Substitutions in a nanobody designed against an anti-sigma factor antagonist

The target is an anti-sigma factor antagonist from Pseudonocardiaceae.

Target sequence: MVAAPDFLDPPGDLLRIRRELADGAVVLRVAGDVDLSTAGKLSEQLRGARDFVVPPAPVIADLDEVEFLGSAGLMALVQENEACRQRGLTLRIVSSSRLVVRAISVAGLAEVLPVLPTVQAALTMT

Starting nanobody, numbered sequentially along the chain: DVQLQASGGGSVQAGGSLRLSCVASQNVDIFALLGWYRQVPGSQRERVALIYLGEIEYAGSVEGRFTISRDNAKNSIYLQMNNLKPEDSAVYYCRAAGDFSYWGQGTQVTVSS

A model of the two together, with the target as the first chain:
Amino acid sequence: MVAAPDFLDPPGDLLRIRRELADGAVVLRVAGDVDLSTAGKLSEQLRGARDFVVPPAPVIADLDEVEFLGSAGLMALVQENEACRQRGLTLRIVSSSRLVVRAISVAGLAEVLPVLPTVQAALTMT
Amino acid sequence: DVQLQASGGGSVQAGGSLRLSCVASQNVDIFALLGWYRQVPGSQRERVALIYLGEIEYAGSVEGRFTISRDNAKNSIYLQMNNLKPEDSAVYYCRAAGDFSYWGQGTQVTVSS
């Protein structure tokens, strides 16, 4: 008898964040779900990146592989964006995903959290 | 706590159709995301079809053949699968996400040539 499908699919998608260094910037490659249960992990990683960079190098949150961006995730981004601003640092958000852009736009945050299409664009801004 | 119960899987020959159903324990229109995903053993789970913030998206491999829909009165999400191919064989999972993410138990779809 074939086992029930829950033996083949682990519980839920975990938020996975890979950290890269590029030209003094920290690039966080974020994959999976950002919801109430995972937003704390995103906040911790953004804070760590913020504490590492030296102006004018930015923190870059690459959300291209985010599969769900809920209100808790949006708040984490808004809060860390403000934390960066208060410290003379820059947070840049990258996504070509309609899902991420739509989540930010529907929440009315497009002016606060402008989205760049690629990490290369985010690295070359002045 | 939200519970999702997926059903409607089975075995069909290539070219056939199946309709998957997922019944939620509460109203589905409170969720920002409703969707269907599938997984073949040894592979990562892939997105098949979503209703997200009022827009519908499909994986390129199923577009034109699958249709996601919902019926709020029945707290249900559906996946109509037409023109099935052997590569569509997988365990299919439904999902509802908002503050938290909830997953149904999978339902097996097997497409034979």

All structures and outcomes here come from computed predictions of the interface, not from measurements.

1. Does changing the binder's Gly98 to Asp disrupt association with the target? Yes, predicted association is weaker. This CDR3 position only grazes target Asp35 and Phe68, and Asp adds just a faint contact with target Gly70. A likely cost is placing a negative charge near Asp35 with nothing to compensate. The starting design remains the parent, the best design so far, from which the next candidate is made.

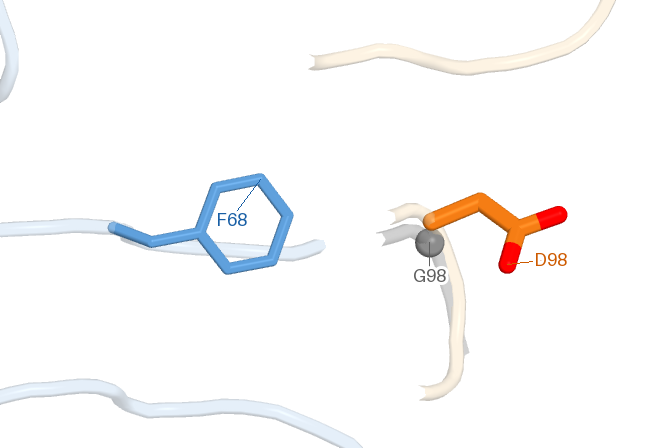
Binder Gly98 to Asp beside target Phe68, with the old side chain in gray, the new one in orange and target residues in blue. The close-ups each come from a single predicted structure, whose polar contacts are dashed; the text follows the consensus of the predictions, so the two can differ.

2. Is there any binding benefit from changing binder Asp29 to Ser, Leu33 to Met and Glu57 to Tyr? No benefit and no harm to speak of are predicted. In CDR1, position 29 has no lasting target contact either way, and Met33 rests on target Phe68 as Leu does. In CDR2, Tyr57 exchanges a salt bridge with target Arg98 for packing against Arg98 and Leu99. The packing may make up for the lost charge pair. The parent is unchanged.

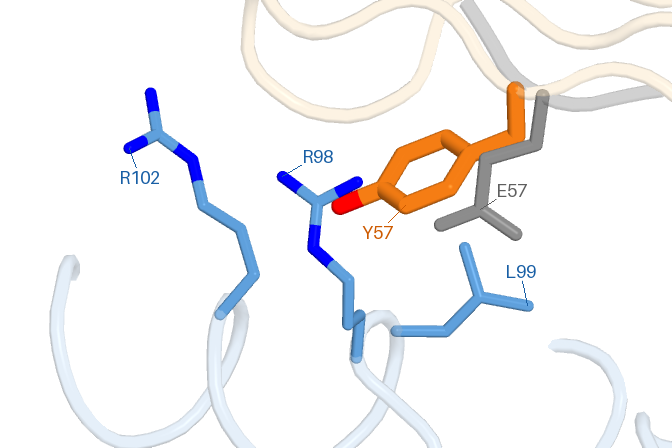
Binder Glu57 to Tyr, with target Arg98, Leu99 and Arg102.

3. Is the combination of binder Leu50 to Phe, Tyr52 to Glu and Glu57 to Asn affinity-enhancing, affinity-reducing or affinity-neutral? Affinity-reducing, by prediction, so the parent stays. All three sit in CDR2. Phe50, like Leu, only brushes target Leu99. Glu52 still meets Leu99 but loses the tyrosine's contact with target Phe68 and its hydrogen bond to the Leu69 backbone, while Asn57 gives up the salt bridge to target Arg98. The binder shifts, and its Leu53 leaves target Ala103. Any of these losses could contribute.

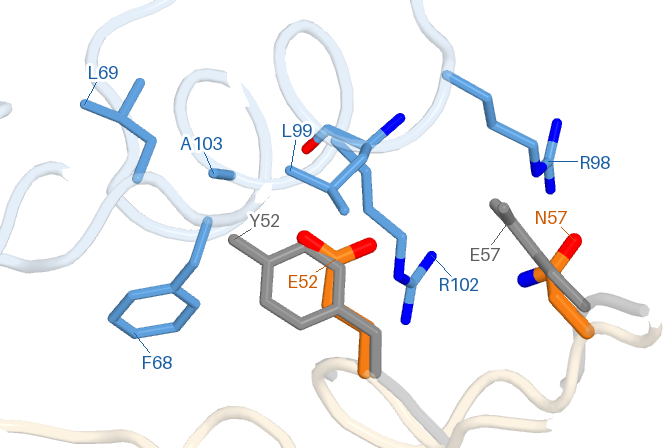
Binder Tyr52 to Glu and Glu57 to Asn, with target Phe68, Leu69, Arg98 and Leu99.

4. With Ala32 to Ser, Tyr52 to His and Ala97 to Lys, is the nanobody a stronger binder than the parent, or a weaker one? A stronger one, as modelled. His52 keeps contact with target Leu99 and trades Phe68 and Leu69 for a hydrogen bond to target Arg102. In CDR3, Lys97 still lies against target Phe68 and also reaches the acidic Asp33 and Asp35, forming a salt bridge with the latter. Ser32 in CDR1 loosens its contact with Phe68, and as the binder moves, its Asp99 loses a backbone hydrogen bond to target Leu36 and its Phe100 leaves Leu36 and Ser37. The new polar contacts may outweigh these losses, but no substitution is tested alone. All three pass into the new parent.

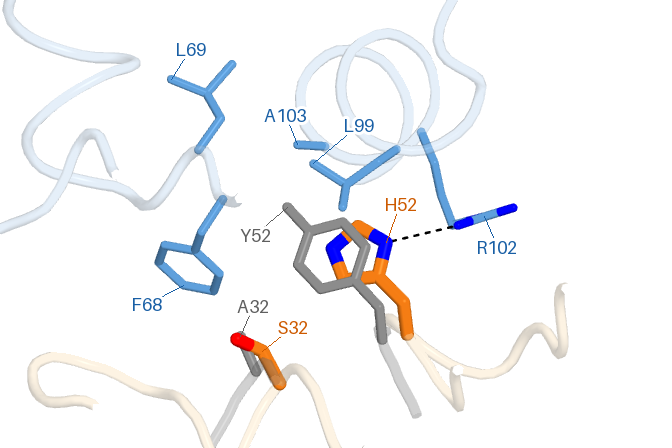
Binder Tyr52 to His and Ala32 to Ser, with target Phe68, Leu69, Leu99 and Arg102.

5. Is binder Leu53 to Tyr something I'd regret ordering? Probably, since predicted binding gets far worse. Leu53 in CDR2 nestles against Arg102, Ala103 and Val106 on a target helix. With Tyr, the binder cannot be placed reliably, so there are no new contacts to inspect. A long, rigid ring may fit this surface less well than leucine. The parent keeps Leu53.

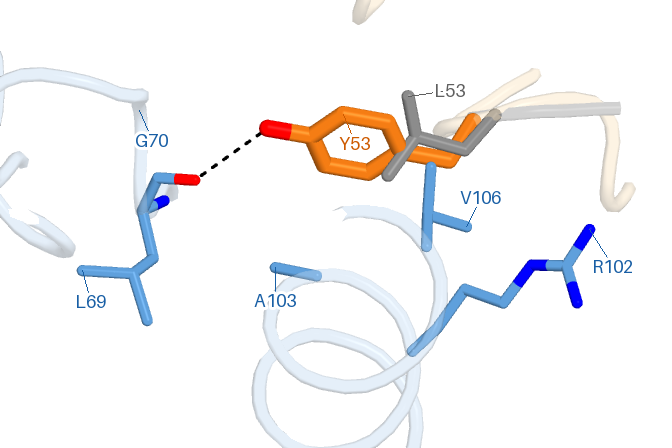
Binder Leu53 to Tyr, with target Arg102, Ala103 and Val106.

6. Do binder Leu33 to Ile, Arg95 to Tyr and Asp99 to Asn disrupt association? Yes, the predicted disruption is severe, and no dependable arrangement of the complex emerges. In the parent, Leu33 lies on target Phe68, Arg95 in CDR3 forms a salt bridge with target Asp33, and Asp99 skims target Asp35. Losing the charge pair is a plausible cause, though isoleucine's different branching could also matter. None is kept.

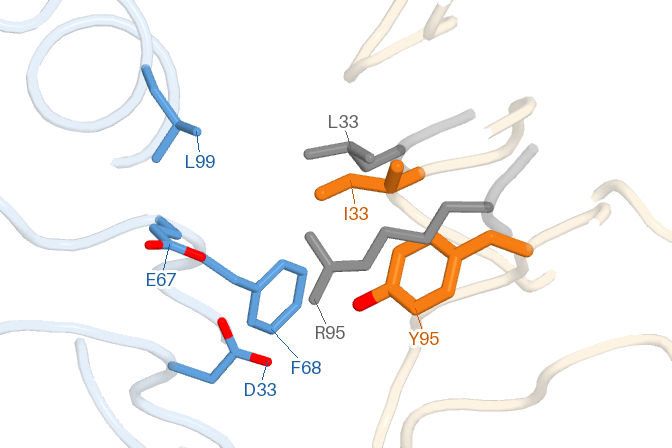
Binder Leu33 to Ile and Arg95 to Tyr, with target Asp33, Glu67, Phe68 and Leu99.

7. Does binding gain anything from binder His52 to Gln? Nothing, as it is a large predicted liability. Gln still meets target Leu99 but lacks the hydrogen bond to target Arg102. The binder settles differently: its Glu57 loses a salt bridge to Arg102, while its Leu53 backbone gains a hydrogen bond there. Polarity alone seems insufficient, perhaps because the histidine ring holds its bonding atoms at a suitable angle. His52 stays.

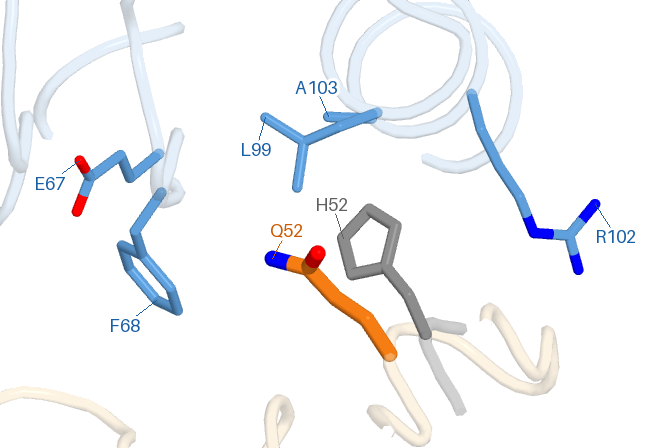
Binder His52 to Gln, with target Phe68, Leu99 and Arg102.

8. How should binder Ser32 to Phe with Lys97 to Arg be categorised for affinity? As strongly affinity-reducing in the prediction, with no trustworthy binding position. In the parent, Ser32 sits at the edge of target Phe68, and Lys97 contacts that ring and pairs with target Asp35. Arg preserves the charge, so crowding around Phe68 is a reasonable guess, although either larger side chain could be responsible. The parent stands.

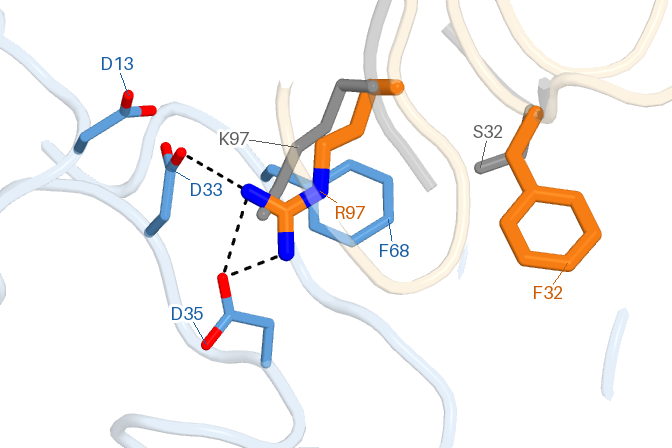
Binder Lys97 to Arg and Ser32 to Phe, with target Asp13, Asp33, Asp35 and Phe68.

9. Which better describes the nanobody with Leu50 to Gln, stronger than the parent or weaker? Much weaker, according to the model. Both residues make only glancing contact with target Leu99, so direct contacts do not explain the drop. The binder shifts, losing the His52 hydrogen bond and the Glu57 salt bridge to target Arg102, which bonds to the binder's Leu53 backbone instead. Leu50 may help position CDR2, and it is retained.

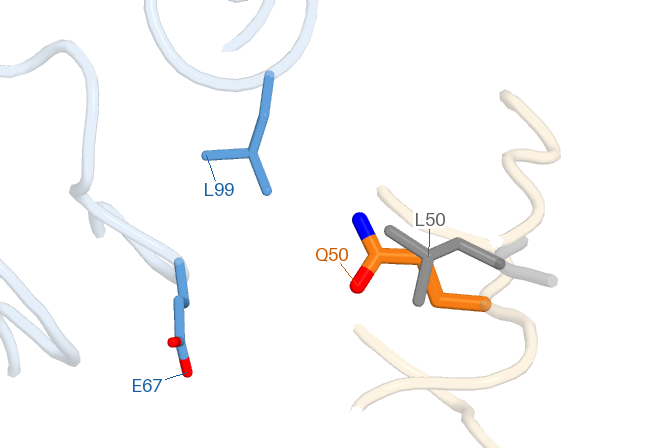
Binder Leu50 to Gln, with target Glu67 and Leu99.

10. Would I regret ordering binder Ser32 to Ala? No, it improves predicted binding. Restoring the starting residue turns a marginal contact with target Phe68 into proper packing, with some movement of the binder. A methyl group probably suits the aromatic ring better than a hydroxyl does. This suggests that candidate 4 advances in spite of its serine. Ala32 joins His52 and Lys97 in the new parent.

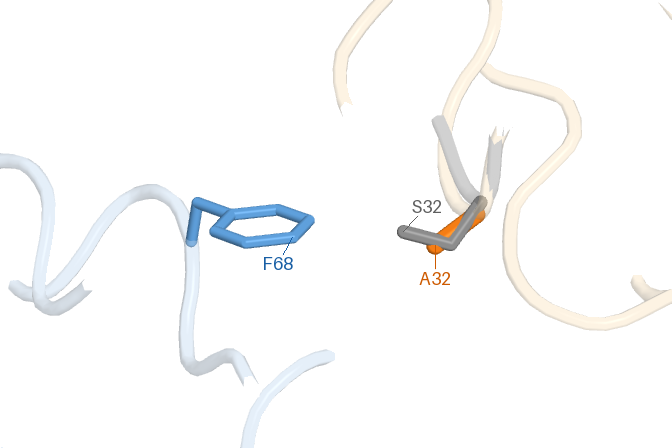
Binder Ser32 to Ala, with target Phe68.

11. Is association disrupted by binder Lys97 to Ser and Gly98 to Ala? No, it is predicted to be promoted. Ser97 keeps contact with target Phe68 but surrenders the salt bridges that Lys makes in this parent with target Asp33 and Asp35. Ala98 only lightly meets Asp35 and Phe68. The gains appear elsewhere as the binder repositions: its framework Arg47 pairs with target Glu67, its Asp99 regains the backbone hydrogen bond with target Leu36, and its Phe100 returns to Leu36, though its Glu57 loses packing against target Arg102. A shorter residue at 97 may let CDR3 seat better, or Ala98 may stiffen the loop. Both are carried into the new parent.

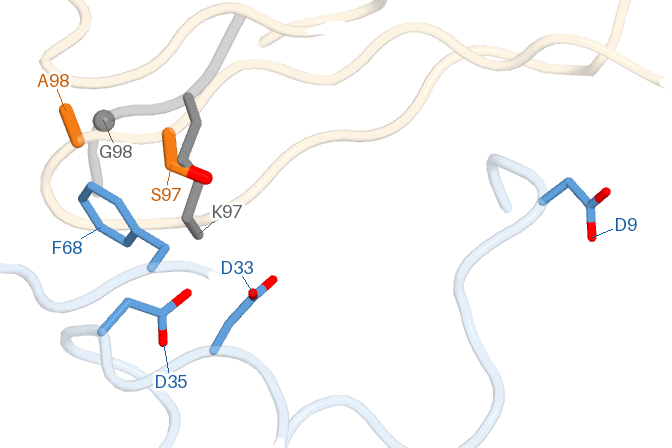
Binder Lys97 to Ser and Gly98 to Ala, with target Asp9, Asp33, Asp35 and Phe68.

12. Is there any benefit from binder Leu53 to Trp, Glu57 to Trp and Ser101 to Arg? None, and the computed liability is large. Trp53 reaches target Gly70 and Leu74 and hydrogen-bonds to the Leu69 backbone. Trp57, however, finds no stable partner, whereas Glu lies against target Arg98 and pairs with Arg102. In CDR3, Arg101 replaces serine's hydrogen bonds to target Asp33 and Asp35 with a salt bridge to Asp33 and contact with target Leu14. The shifted binder gains a bridge from its Glu55 to Arg98, but its Arg47 parts from target Glu67 and its His52 from Arg102. The new contacts apparently cannot replace the old network, and the parent stays.

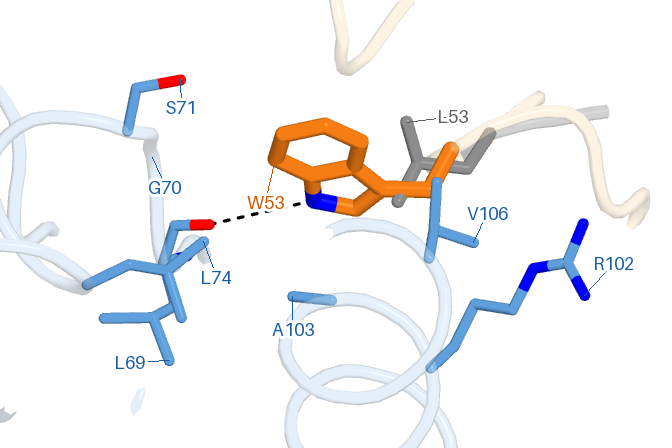
Binder Leu53 to Trp, with target Leu69, Gly70, Leu74, Arg102, Ala103 and Val106.

13. Do binder Glu55 to Gln and Ser97 to Gly count as affinity-enhancing, affinity-reducing or neutral? Sharply affinity-reducing in the model, which cannot settle on a complex. In the parent, Glu55 in CDR2 rests against target Arg102, and Ser97 against target Phe68. Gln removes a negative charge beside a basic patch, while Gly removes a side chain and can loosen the loop. Either could matter, and neither is adopted.

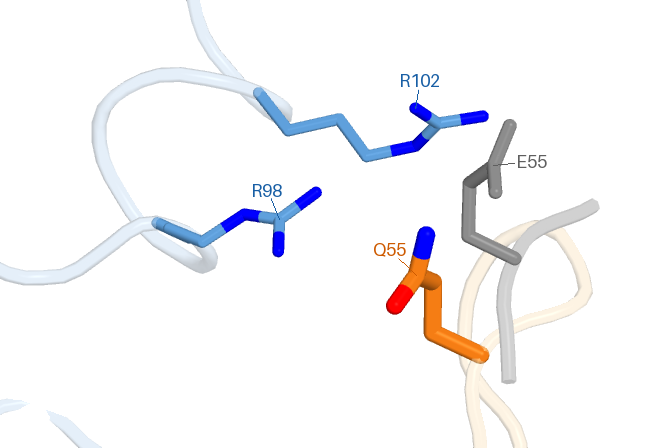
Binder Glu55 to Gln, with target Arg98 and Arg102.

14. Do Arg95 to Ile and Ser97 to Asp make the nanobody a stronger or a weaker binder? A far weaker one is predicted, and its placement is uncertain. Ile cannot form the salt bridge with target Asp33, and Asp puts an acid at the position touching target Phe68, near Asp33 and Asp35. Together they make CDR3 more negative opposite an acidic surface, which probably repels it. The parent is kept.

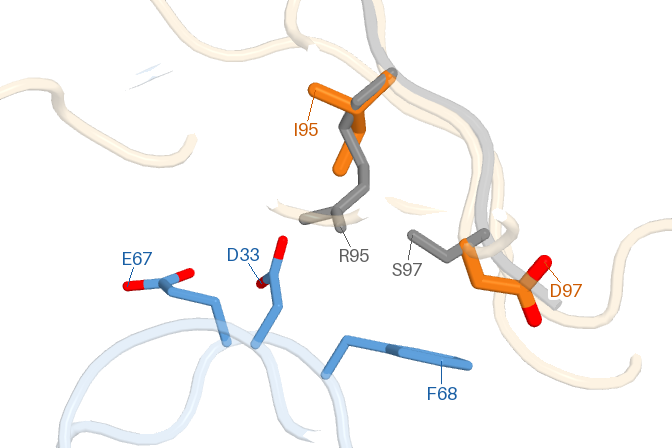
Binder Arg95 to Ile and Ser97 to Asp, laid onto the parent's pose, with target Asp33, Glu67 and Phe68.

15. Would I regret ordering binder Leu53 to Trp on its own? Probably, because binding is expected to get worse. Trp retains contact with target Arg102 and Val106 but loses Ala103. The binder moves, gaining a hydrogen bond from its Tyr37 to target Glu67 and contact between its Val91 and target Leu8, yet these do not compensate. As with Tyr, a large ring seems a poorer match for the helix, so Leu53 remains.

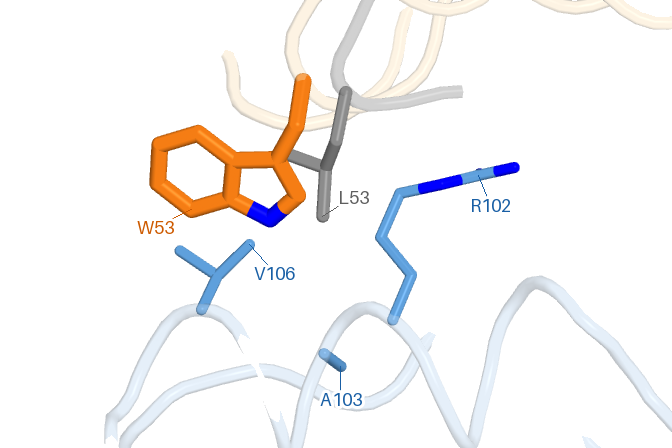
Binder Leu53 to Trp, with target Arg102, Ala103 and Val106.

16. Does binder His52 to Glu disrupt association? Yes, modelled association is badly disrupted, leaving no credible binding geometry. His52 lies against target Leu99 and Arg102 and hydrogen-bonds to the arginine. Glu might seem a natural partner for Arg102, but this result and the one for Gln suggest that the ring's shape matters more than an opposite charge. The parent is unchanged.

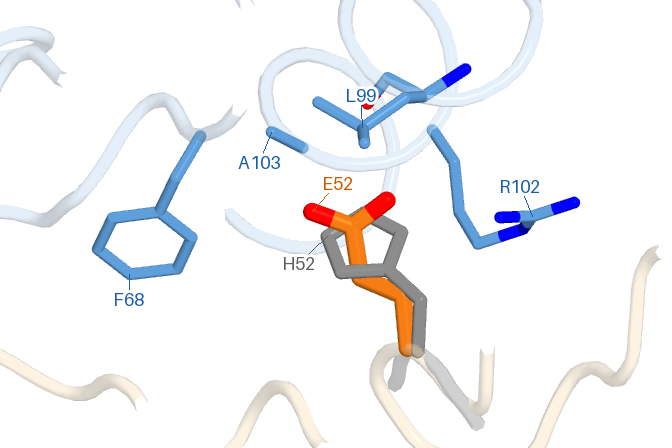
Binder His52 to Glu, laid onto the parent's pose, with target Phe68, Leu99, Arg102 and Ala103.

The best design overall is candidate 11, which differs from the start by Tyr52 to His, Ala97 to Ser and Gly98 to Ala. It is predicted to bind far better than the starting nanobody, and its interface is modelled with confidence.

Final sequence: DVQLQASGGGSVQAGGSLRLSCVASQNVDIFALLGWYRQVPGSQRERVALIHLGEIEYAGSVEGRFTISRDNAKNSIYLQMNNLKPEDSAVYYCRASADFSYWGQGTQVTVSS

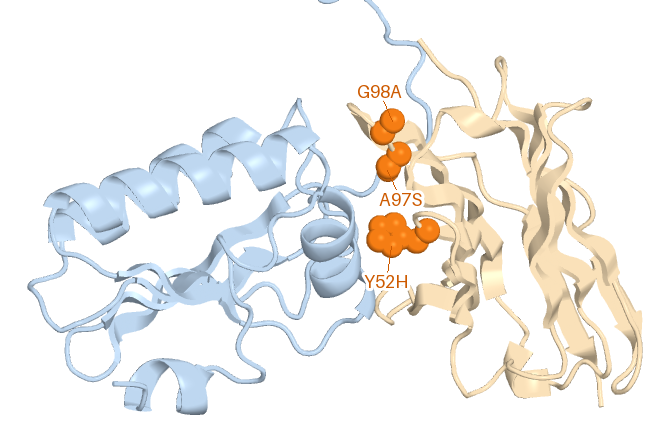
The whole final complex, with the target in pale blue, the binder in pale orange and the side chains that differ from the start as orange spheres.

What does this target want from a binder? Along the target helix from Arg98 to Val106, the predictions favor binder His52 for packing and a hydrogen bond to Arg102, Leu53 for the nonpolar surface, and Leu50 as a likely support. Binder Glu55 and Glu57 complement the helix's arginines, although Tyr57 is tolerated in one combination.

Around target Phe68, they favor nonpolar binder Ala32 and Leu33, with the small pair Ser97 and Ala98. At the target's acidic loop, binder Arg95 supplies a positive charge for Asp33, and binder Ser101 supplies hydrogen bonds to Asp33 and Asp35. The binder's Asp99 backbone and Phe100 ring hold target Leu36, while its Arg47 pairs with target Glu67.

The predictions disfavor large aromatics at binder position 53, Gln or Glu at 52, Gln at 50, Ser at 32 and Asp at 98. Combinations that remove Arg95 or enlarge both 32 and 97 also fare poorly. An extra contact or salt bridge appears useful only when the rest of the interface can accommodate it.